The starting design was a 116-residue nanobody that sat with all three CDR loops against a mostly helical face of its target, an Rrf2 family transcriptional regulator from a Candidatus Aminicenantes bacterium.

Target sequence: MKIPARIRYAVRILIELGKKKREPLPLHEIEKTQRVSSKFAKQILQPLERFGLVEGRRGRGGGYCLRLEPDKITLMDIFQAMGESMHLAPCLEAVGLCPRENYCGARDVWESLERILTDYFGRTTIRDLINKEQATGPD

Starting nanobody: EVQLVESGGGLVQAGGSLGLSCSASGLTVEYYQNGWYRQAPGKQREFVARILSHGGTDYADTVKGRFTISRDNAKNTVYLQMNSLKPEDTAVYYCSSVSVSGRAYWGQGTLVTVSS

Folding the sequences together gives this model.
Amino acid sequence: MKIPARIRYAVRILIELGKKKREPLPLHEIEKTQRVSSKFAKQILQPLERFGLVEGRRGRGGGYCLRLEPDKITLMDIFQAMGESMHLAPCLEAVGLCPRENYCGARDVWESLERILTDYFGRTTIRDLINKEQATGPD
Amino acid sequence: EVQLVESGGGLVQAGGSLGLSCSASGLTVEYYQNGWYRQAPGKQREFVARILSHGGTDYADTVKGRFTISRDNAKNTVYLQMNSLKPEDTAVYYCSSVSVSGRAYWGQGTLVTVSS
Repeated sequence: MKIPARIRYAVRILIELGKKKREPLPLHEIEKTQRVSSKFAKQILQPLERFGLVEGRRGRGGGYCLRLEPDKITLMDIFQAMGESMHLAPCLEAVGLCPRENYCGARDVWESLERILTDYFGRTTIRDLINKEQATGPD
Repeated sequence: EVQLVESGGGLVQAGGSLGLSCSASGLTVEYYQNGWYRQAPGKQREFVARILSHGGTDYADTVKGRFTISRDNAKNTVYLQMNSLKPEDTAVYYCSSVSVSGRAYWGQGTLVTVSS
């Protein structure tokens, strides 16, 4: 079970945008701090913009900023915006993948875990992550 | 157990309005991607509308301006308001909730018939 790379970078970028209090963060600054190419940064930012989480501004002093307050952006919003999923167990993804499907007690446990993770990611905001970083600090 | 139960379907004349509800149990709709899909006889199920966990909405081109998806988190219920109905809107309407794993939960469907 792994958090997709595109999700991990999207979260880090959104944290940095949330710290800027509506001031645009230039693309080159995102590239520098995240150590990613312009192409990869745009592959993250474009879906976030289409989904309504970020806003691009052109011209001098341009860049990206959040369209929503950090406490209104959840981890589930990021998964939905990026079109990514967490693949927990193959037997949850399609009927007929497991011969034990009709009597497997473990499947009920995996389904319960799926709901727990969905609820947790639905409650966890970019504000929560910003606060976590400020409390621990790079110091 | 997760259950999604649609209600509000029925017969309505063209130009009329109809509101659908989807009551959920076993999950919290606020944390899921919720949507409405429809299936006309002999056709594939097609997207109608979705509401995202942060409240953003998206619609099929064929229903934009006429249909509105909404959510009442306190009632754990998703709605579809359908206005200016046309005969081509006739279908069985299904609600869905999509988890972090990409798994979709589906309701049983409610029939909407729009007569000329």

Residues are numbered sequentially along each chain, not by an antibody scheme. Every structure and effect described here came from computer prediction of the interface, not from measurement.

In CDR1, Y31 lay against target D119, G122 and R123, and Y32 against target T118. In CDR2, L52, S53 and H54 covered a patch around target F51, D77 and Q80. CDR3 placed V100 among target M76, F79, L117, T118 and F121, while the nanobody's S99, S101, R103 and Y105 gathered around target E114. Each candidate was made from the reference, meaning the best design so far, and compared with it.

The first candidate combined Y32F and V100L and was expected to be a much weaker binder than the starting design. Y32F removed the hydroxyl from a ring resting on target T118, and V100L lengthened a side chain lodged in the target's hydrophobic pocket. No reliable pose was predicted, so there were no new contacts to interpret, and neither mutation could be singled out.

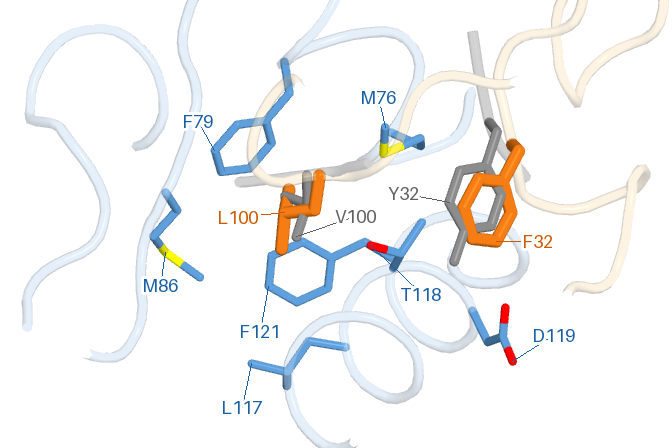
Y32F and V100L near target M76, F79, T118 and F121, with old side chains in gray, new ones in orange and target residues in blue. Throughout, dashed lines are the polar contacts of just the one model drawn; a bond that most other predictions lack is treated as absent in the text.

Y31H, in CDR1, was expected to give a stronger binder. The tyrosine had hydrogen-bonded to target R123. Histidine stayed against target D119 and G122 but made its hydrogen bond to D119, and the nanobody's S99 picked up contact with target T118. A compact ring able to donate a hydrogen bond plausibly suited the nearby carboxylate. Y31H was carried forward.

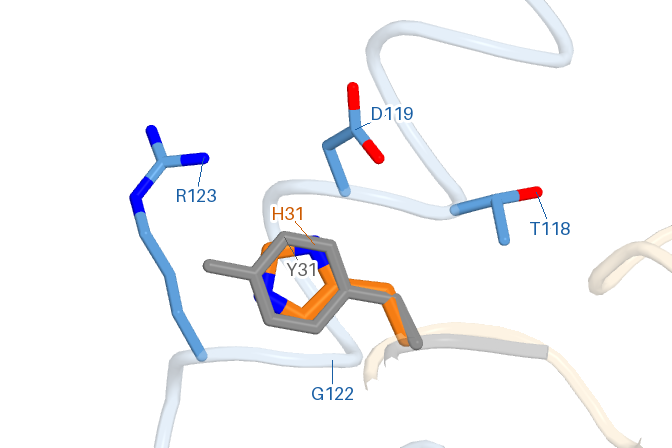
Y31H beside target D119, G122 and R123.

With R103Q, in CDR3, the prediction was for a weaker binder. Arginine had formed salt bridges with target E111 and E114. Neutral glutamine merely rested against E114, and the nanobody's Y105 lost its hydrogen bond to that residue. Although the arginine had been close to the like charge of target R107, attraction to the glutamates apparently outweighed any repulsion. R103 stayed.

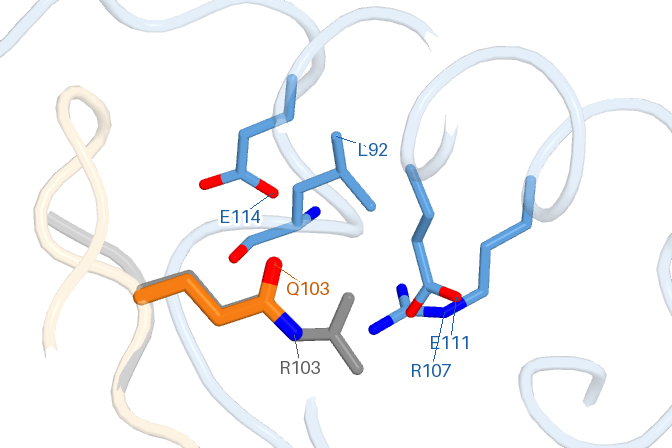
R103Q beside target R107, E111 and E114.

The next candidate paired H31Y with H54N and was expected to be a weaker binder. Restoring tyrosine gave up the hydrogen bond to target D119. In CDR2, H54 had leaned on target L53, L68 and D77 and hydrogen-bonded to the backbone of target F51, whereas the smaller asparagine kept only a bond from its own backbone to D77. Since H31Y undid an earlier gain, the separate cost of H54N was unknown. Neither was kept.

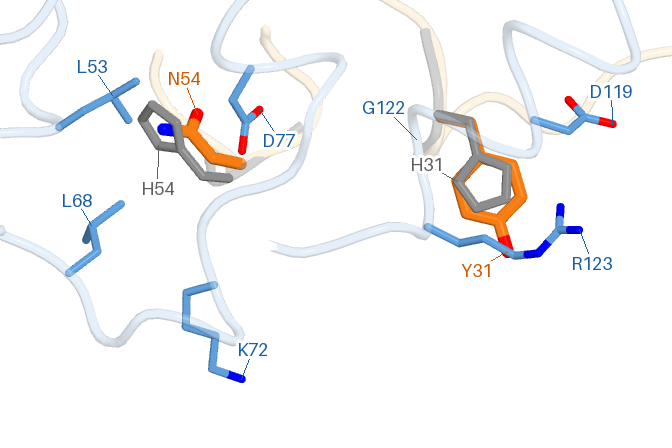
H31Y and H54N with target L53, L68, D77, D119 and R123.

Y32H together with R50V was predicted to make a far weaker binder. Y32 had rested on target T118, while the nanobody's R50 had only grazed target F51. The candidate could not be placed on the target with confidence, so contacts offered no explanation. Both candidates that altered Y32 had now fared badly, which cast suspicion on that position, although each carried a second mutation.

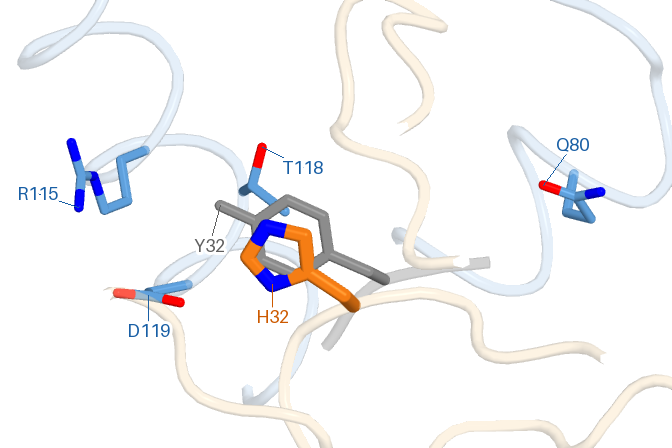
Y32H near target R115, T118 and D119.

R50D and L52A, both in CDR2, left predicted binding about the same. Aspartate made no stable contact with the target. Alanine still touched target F51 but no longer reached Q80. Nearby, the nanobody's H54 gained contact with F51, and its S53 lost a hydrogen bond to target D77. Tolerance of a charge reversal suggested that R50 contributed little directly. The reference still carried only Y31H.

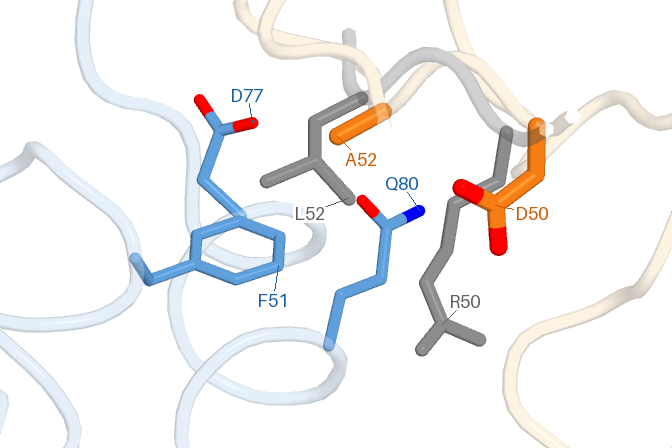
R50D and L52A with target F51, D77 and Q80.

A stronger binder was expected from S99T, in CDR3. Threonine preserved serine's hydrogen bond and packing with target E114, though not its contact with T118. The neighbours shifted as well: H31 reached target R123, R103 reached target L92, and Y105 moved its hydrogen bond from target E114 to E111, while H54 lost its bond to the target F51 backbone. The branched side chain may have steadied the loop while retaining a useful hydroxyl. S99T joined the reference.

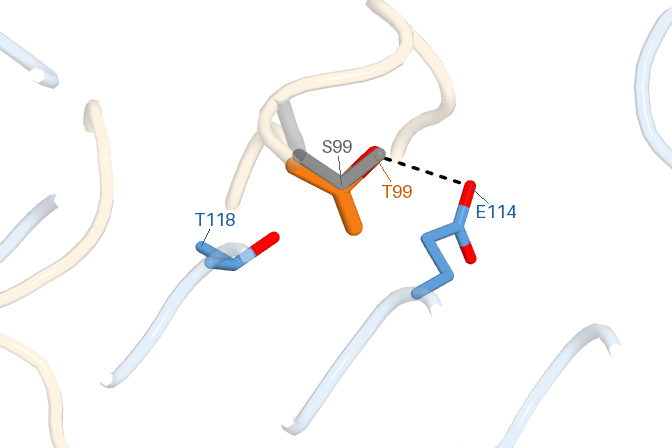
S99T beside target E114 and T118.

The same substitution in CDR2, S53T, gave a candidate expected to bind about as well as the reference. There, serine hydrogen-bonded to target T74 and, through its backbone, to D77. Threonine bonded to both and also touched target M76. In CDR3, S101 gained a bond to the backbone of target M86 as V100 lost packing against that residue. The extra contacts brought no clear benefit, and serine stayed.

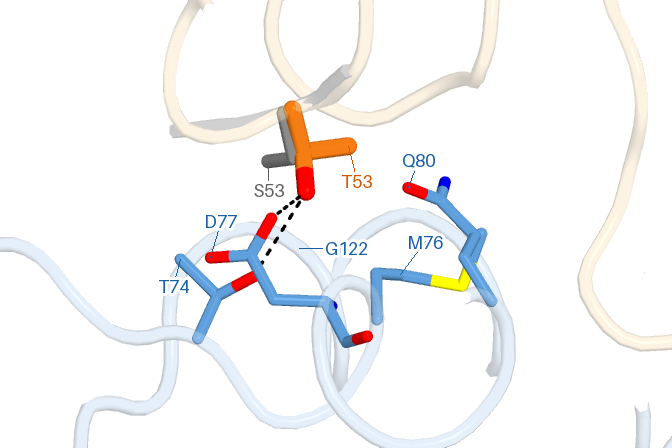
S53T among target T74, M76, D77 and Q80.

S101G was expected to make neither a stronger nor a weaker binder. Serine had hydrogen-bonded to target E114, whereas glycine only brushed target S85, M86, H87 and E114. The nanobody's V100 also lost packing against M86, and Y105 lost its bond to target E111. The serine's bond seemed dispensable, perhaps because other CDR3 residues already engaged E114. This candidate was not adopted.

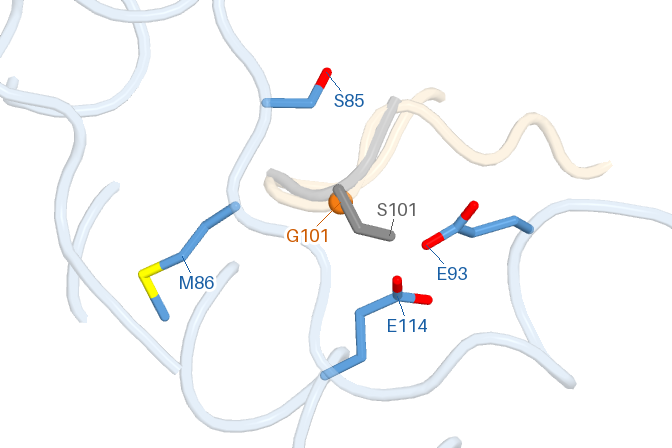
S101G near target S85, M86 and E114.

Combining L52Y with S101G produced what was expected to be a stronger binder. Tyrosine lay against target F51 and Q80, as leucine had, and glycine again made only glancing contact. S53 gained a hydrogen bond to target Q80, while the nanobody's Q33 lost touch with it. H54 gave up target L68 and a hydrogen bond to D77, settling against F51 and bonding to its backbone.

Because S101G alone had been neutral on the same reference, the gain pointed to L52Y, either by itself or in concert with the glycine. A broad aromatic ring may suit the target's phenylalanine and glutamine better than leucine does. Both mutations entered the reference.

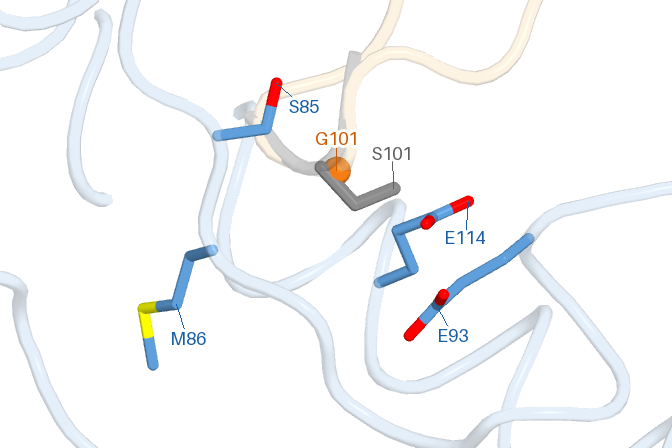
S101G, one mutation of the pair, with target S85, M86, E93 and E114.

For H31Y with Y52N, the expectation was a weaker binder. Position 31 again traded its hydrogen bond to target D119 for contact with R123, although the nanobody's Y32 now bonded to D119. Asparagine at 52 touched target F51 but not Q80, and H54 lost its bond to the F51 backbone. New contacts from S53 to target T74 and from H54 to target L68 evidently did not compensate. Either mutation could have been responsible, and both were dropped.

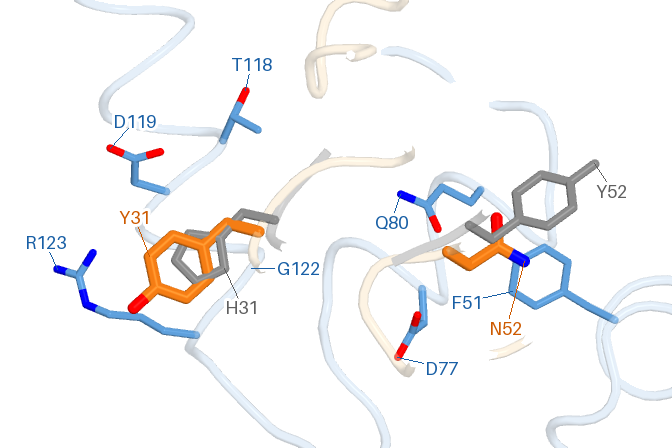
H31Y and Y52N with target F51, Q80, D119 and R123.

S53P made little difference to predicted binding. Proline gave up serine's hydrogen bonds to target D77 and Q80 and instead nestled against M76 and D77. The nanobody's Q33 returned to Q80, and H54 exchanged its bond to the target F51 backbone for contact with L68 and a bond to D77. Packing and local adjustment apparently made up for the lost polar contacts. The reference retained serine.

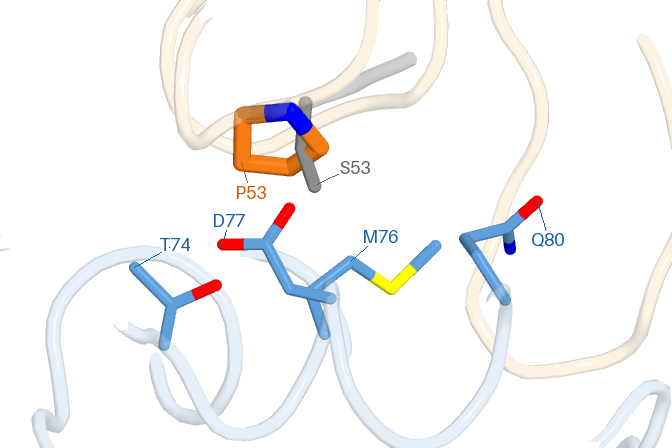
S53P among target T74, M76, D77 and Q80.

The candidate carrying G101I and R103S was expected to be a much weaker binder. Isoleucine added packing against target M86, L92 and E114, but serine replaced arginine's salt bridges with just a hydrogen bond to E114, and Y105 lost its bond to target E111. The missing charge was a likely contributor, given the R103Q result, though a bulky residue in place of glycine might also have strained the loop. The pair was discarded.

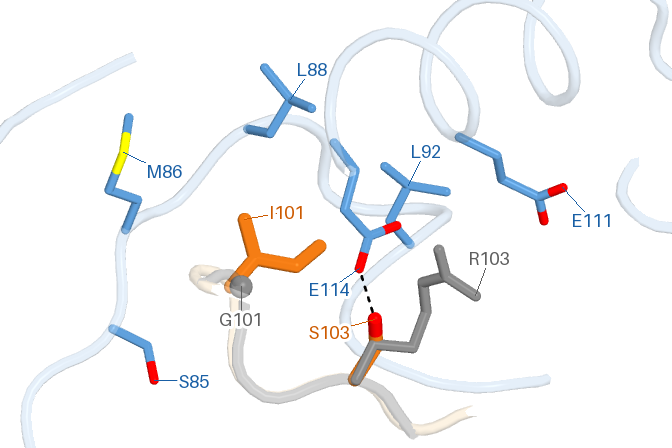
G101I and R103S near target M86, L92, E111 and E114.

V100F was predicted to yield a weaker binder. Phenylalanine touched all of valine's partners in the pocket and reached target M1, M86 and E114 besides. However, the backbone-to-backbone hydrogen bond with M86 moved from nanobody position 100 to G101. This suggested that the larger ring fitted only by displacing the loop, so that more contact did not mean a better fit. Valine stayed.

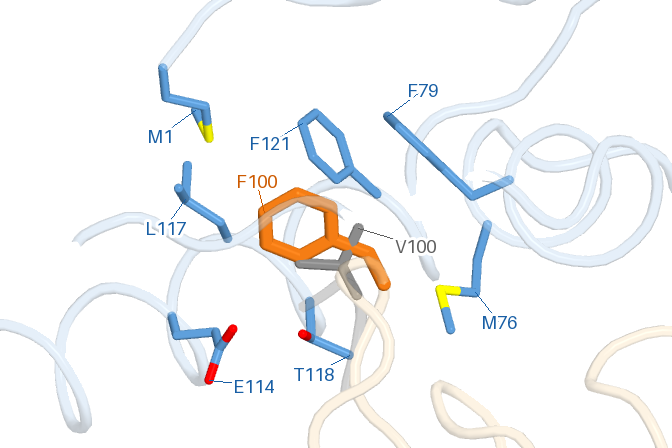
V100F among target M1, M76, F79, L117 and F121.

A weaker binder was also expected from R103Y. Tyrosine lay against target L92 and E111 but made no salt bridges and lost contact with E114. Elsewhere, the backbone of G101 gained a bond to target H87, and H54 lost packing against target D77. A large neutral side chain thus seemed no substitute for a positive charge beside the glutamates, and arginine was retained.

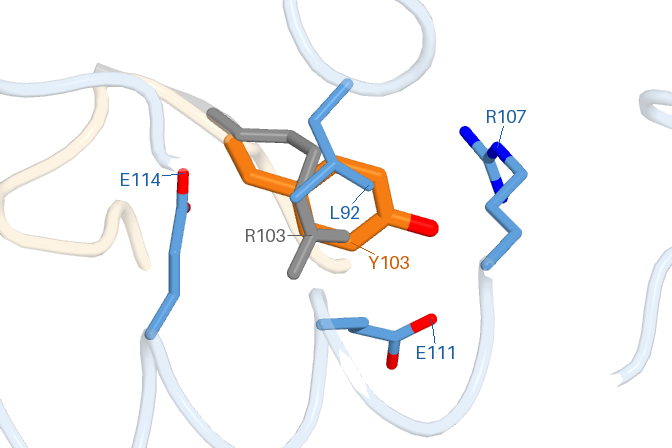
R103Y beside target L92, R107, E111 and E114.

Y52I and G101N together were expected to make a weaker binder. Isoleucine still touched target F51 and Q80, but S53 lost its bonds to Q80 and H54 its bond to the F51 backbone. Asparagine added hydrogen bonds to target S85, E114 and the backbone of M86. The losses in CDR2 may have outweighed these gains, or the asparagine may have carried a cost of its own. Neither mutation was tested alone, and neither was kept.

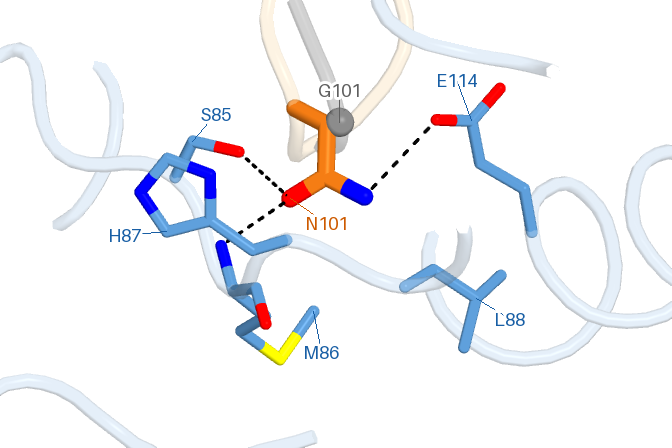
G101N near target S85, M86, H87 and E114.

The best design overall carried Y31H, L52Y, S99T and S101G. It had a confidently predicted interface and was expected to be a much stronger binder than the starting nanobody.

Final nanobody: EVQLVESGGGLVQAGGSLGLSCSASGLTVEHYQNGWYRQAPGKQREFVARIYSHGGTDYADTVKGRFTISRDNAKNTVYLQMNSLKPEDTAVYYCSSVTVGGRAYWGQGTLVTVSS

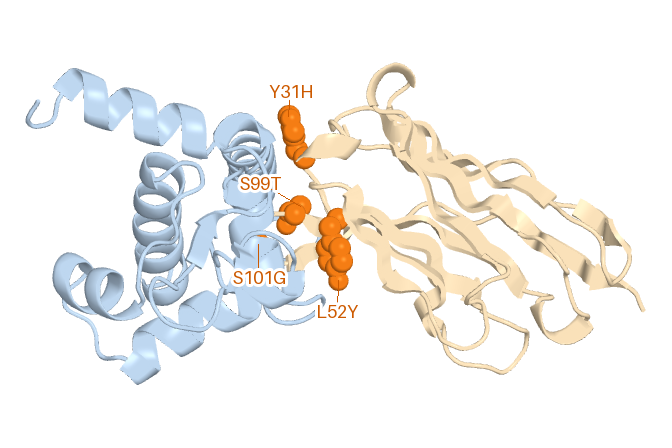
The final complex, with the target in pale blue, the nanobody in pale orange and the side chains that differ from the start as orange spheres.

For this target, the predictions favored a CDR3 with a compact hydrophobic residue and a nearby positive charge: V100 in the pocket formed by target M76, F79, L117 and F121, and R103 against target E111 and E114, supported by the hydroxyls of T99 and Y105. In CDR1, they favored H31 bonding to target D119, with Y32 left against target T118. In CDR2, they favored an aromatic Y52 over target F51 and Q80, with H54 retained beside target F51 and D77.

There was some freedom elsewhere in the nanobody, as position 53 accepted serine, threonine or proline, and position 101 serine or glycine. The changes to avoid were enlarging V100 and removing the charge at 103. Replacing Y32 or H54 also looked risky, although that evidence came only from paired mutations.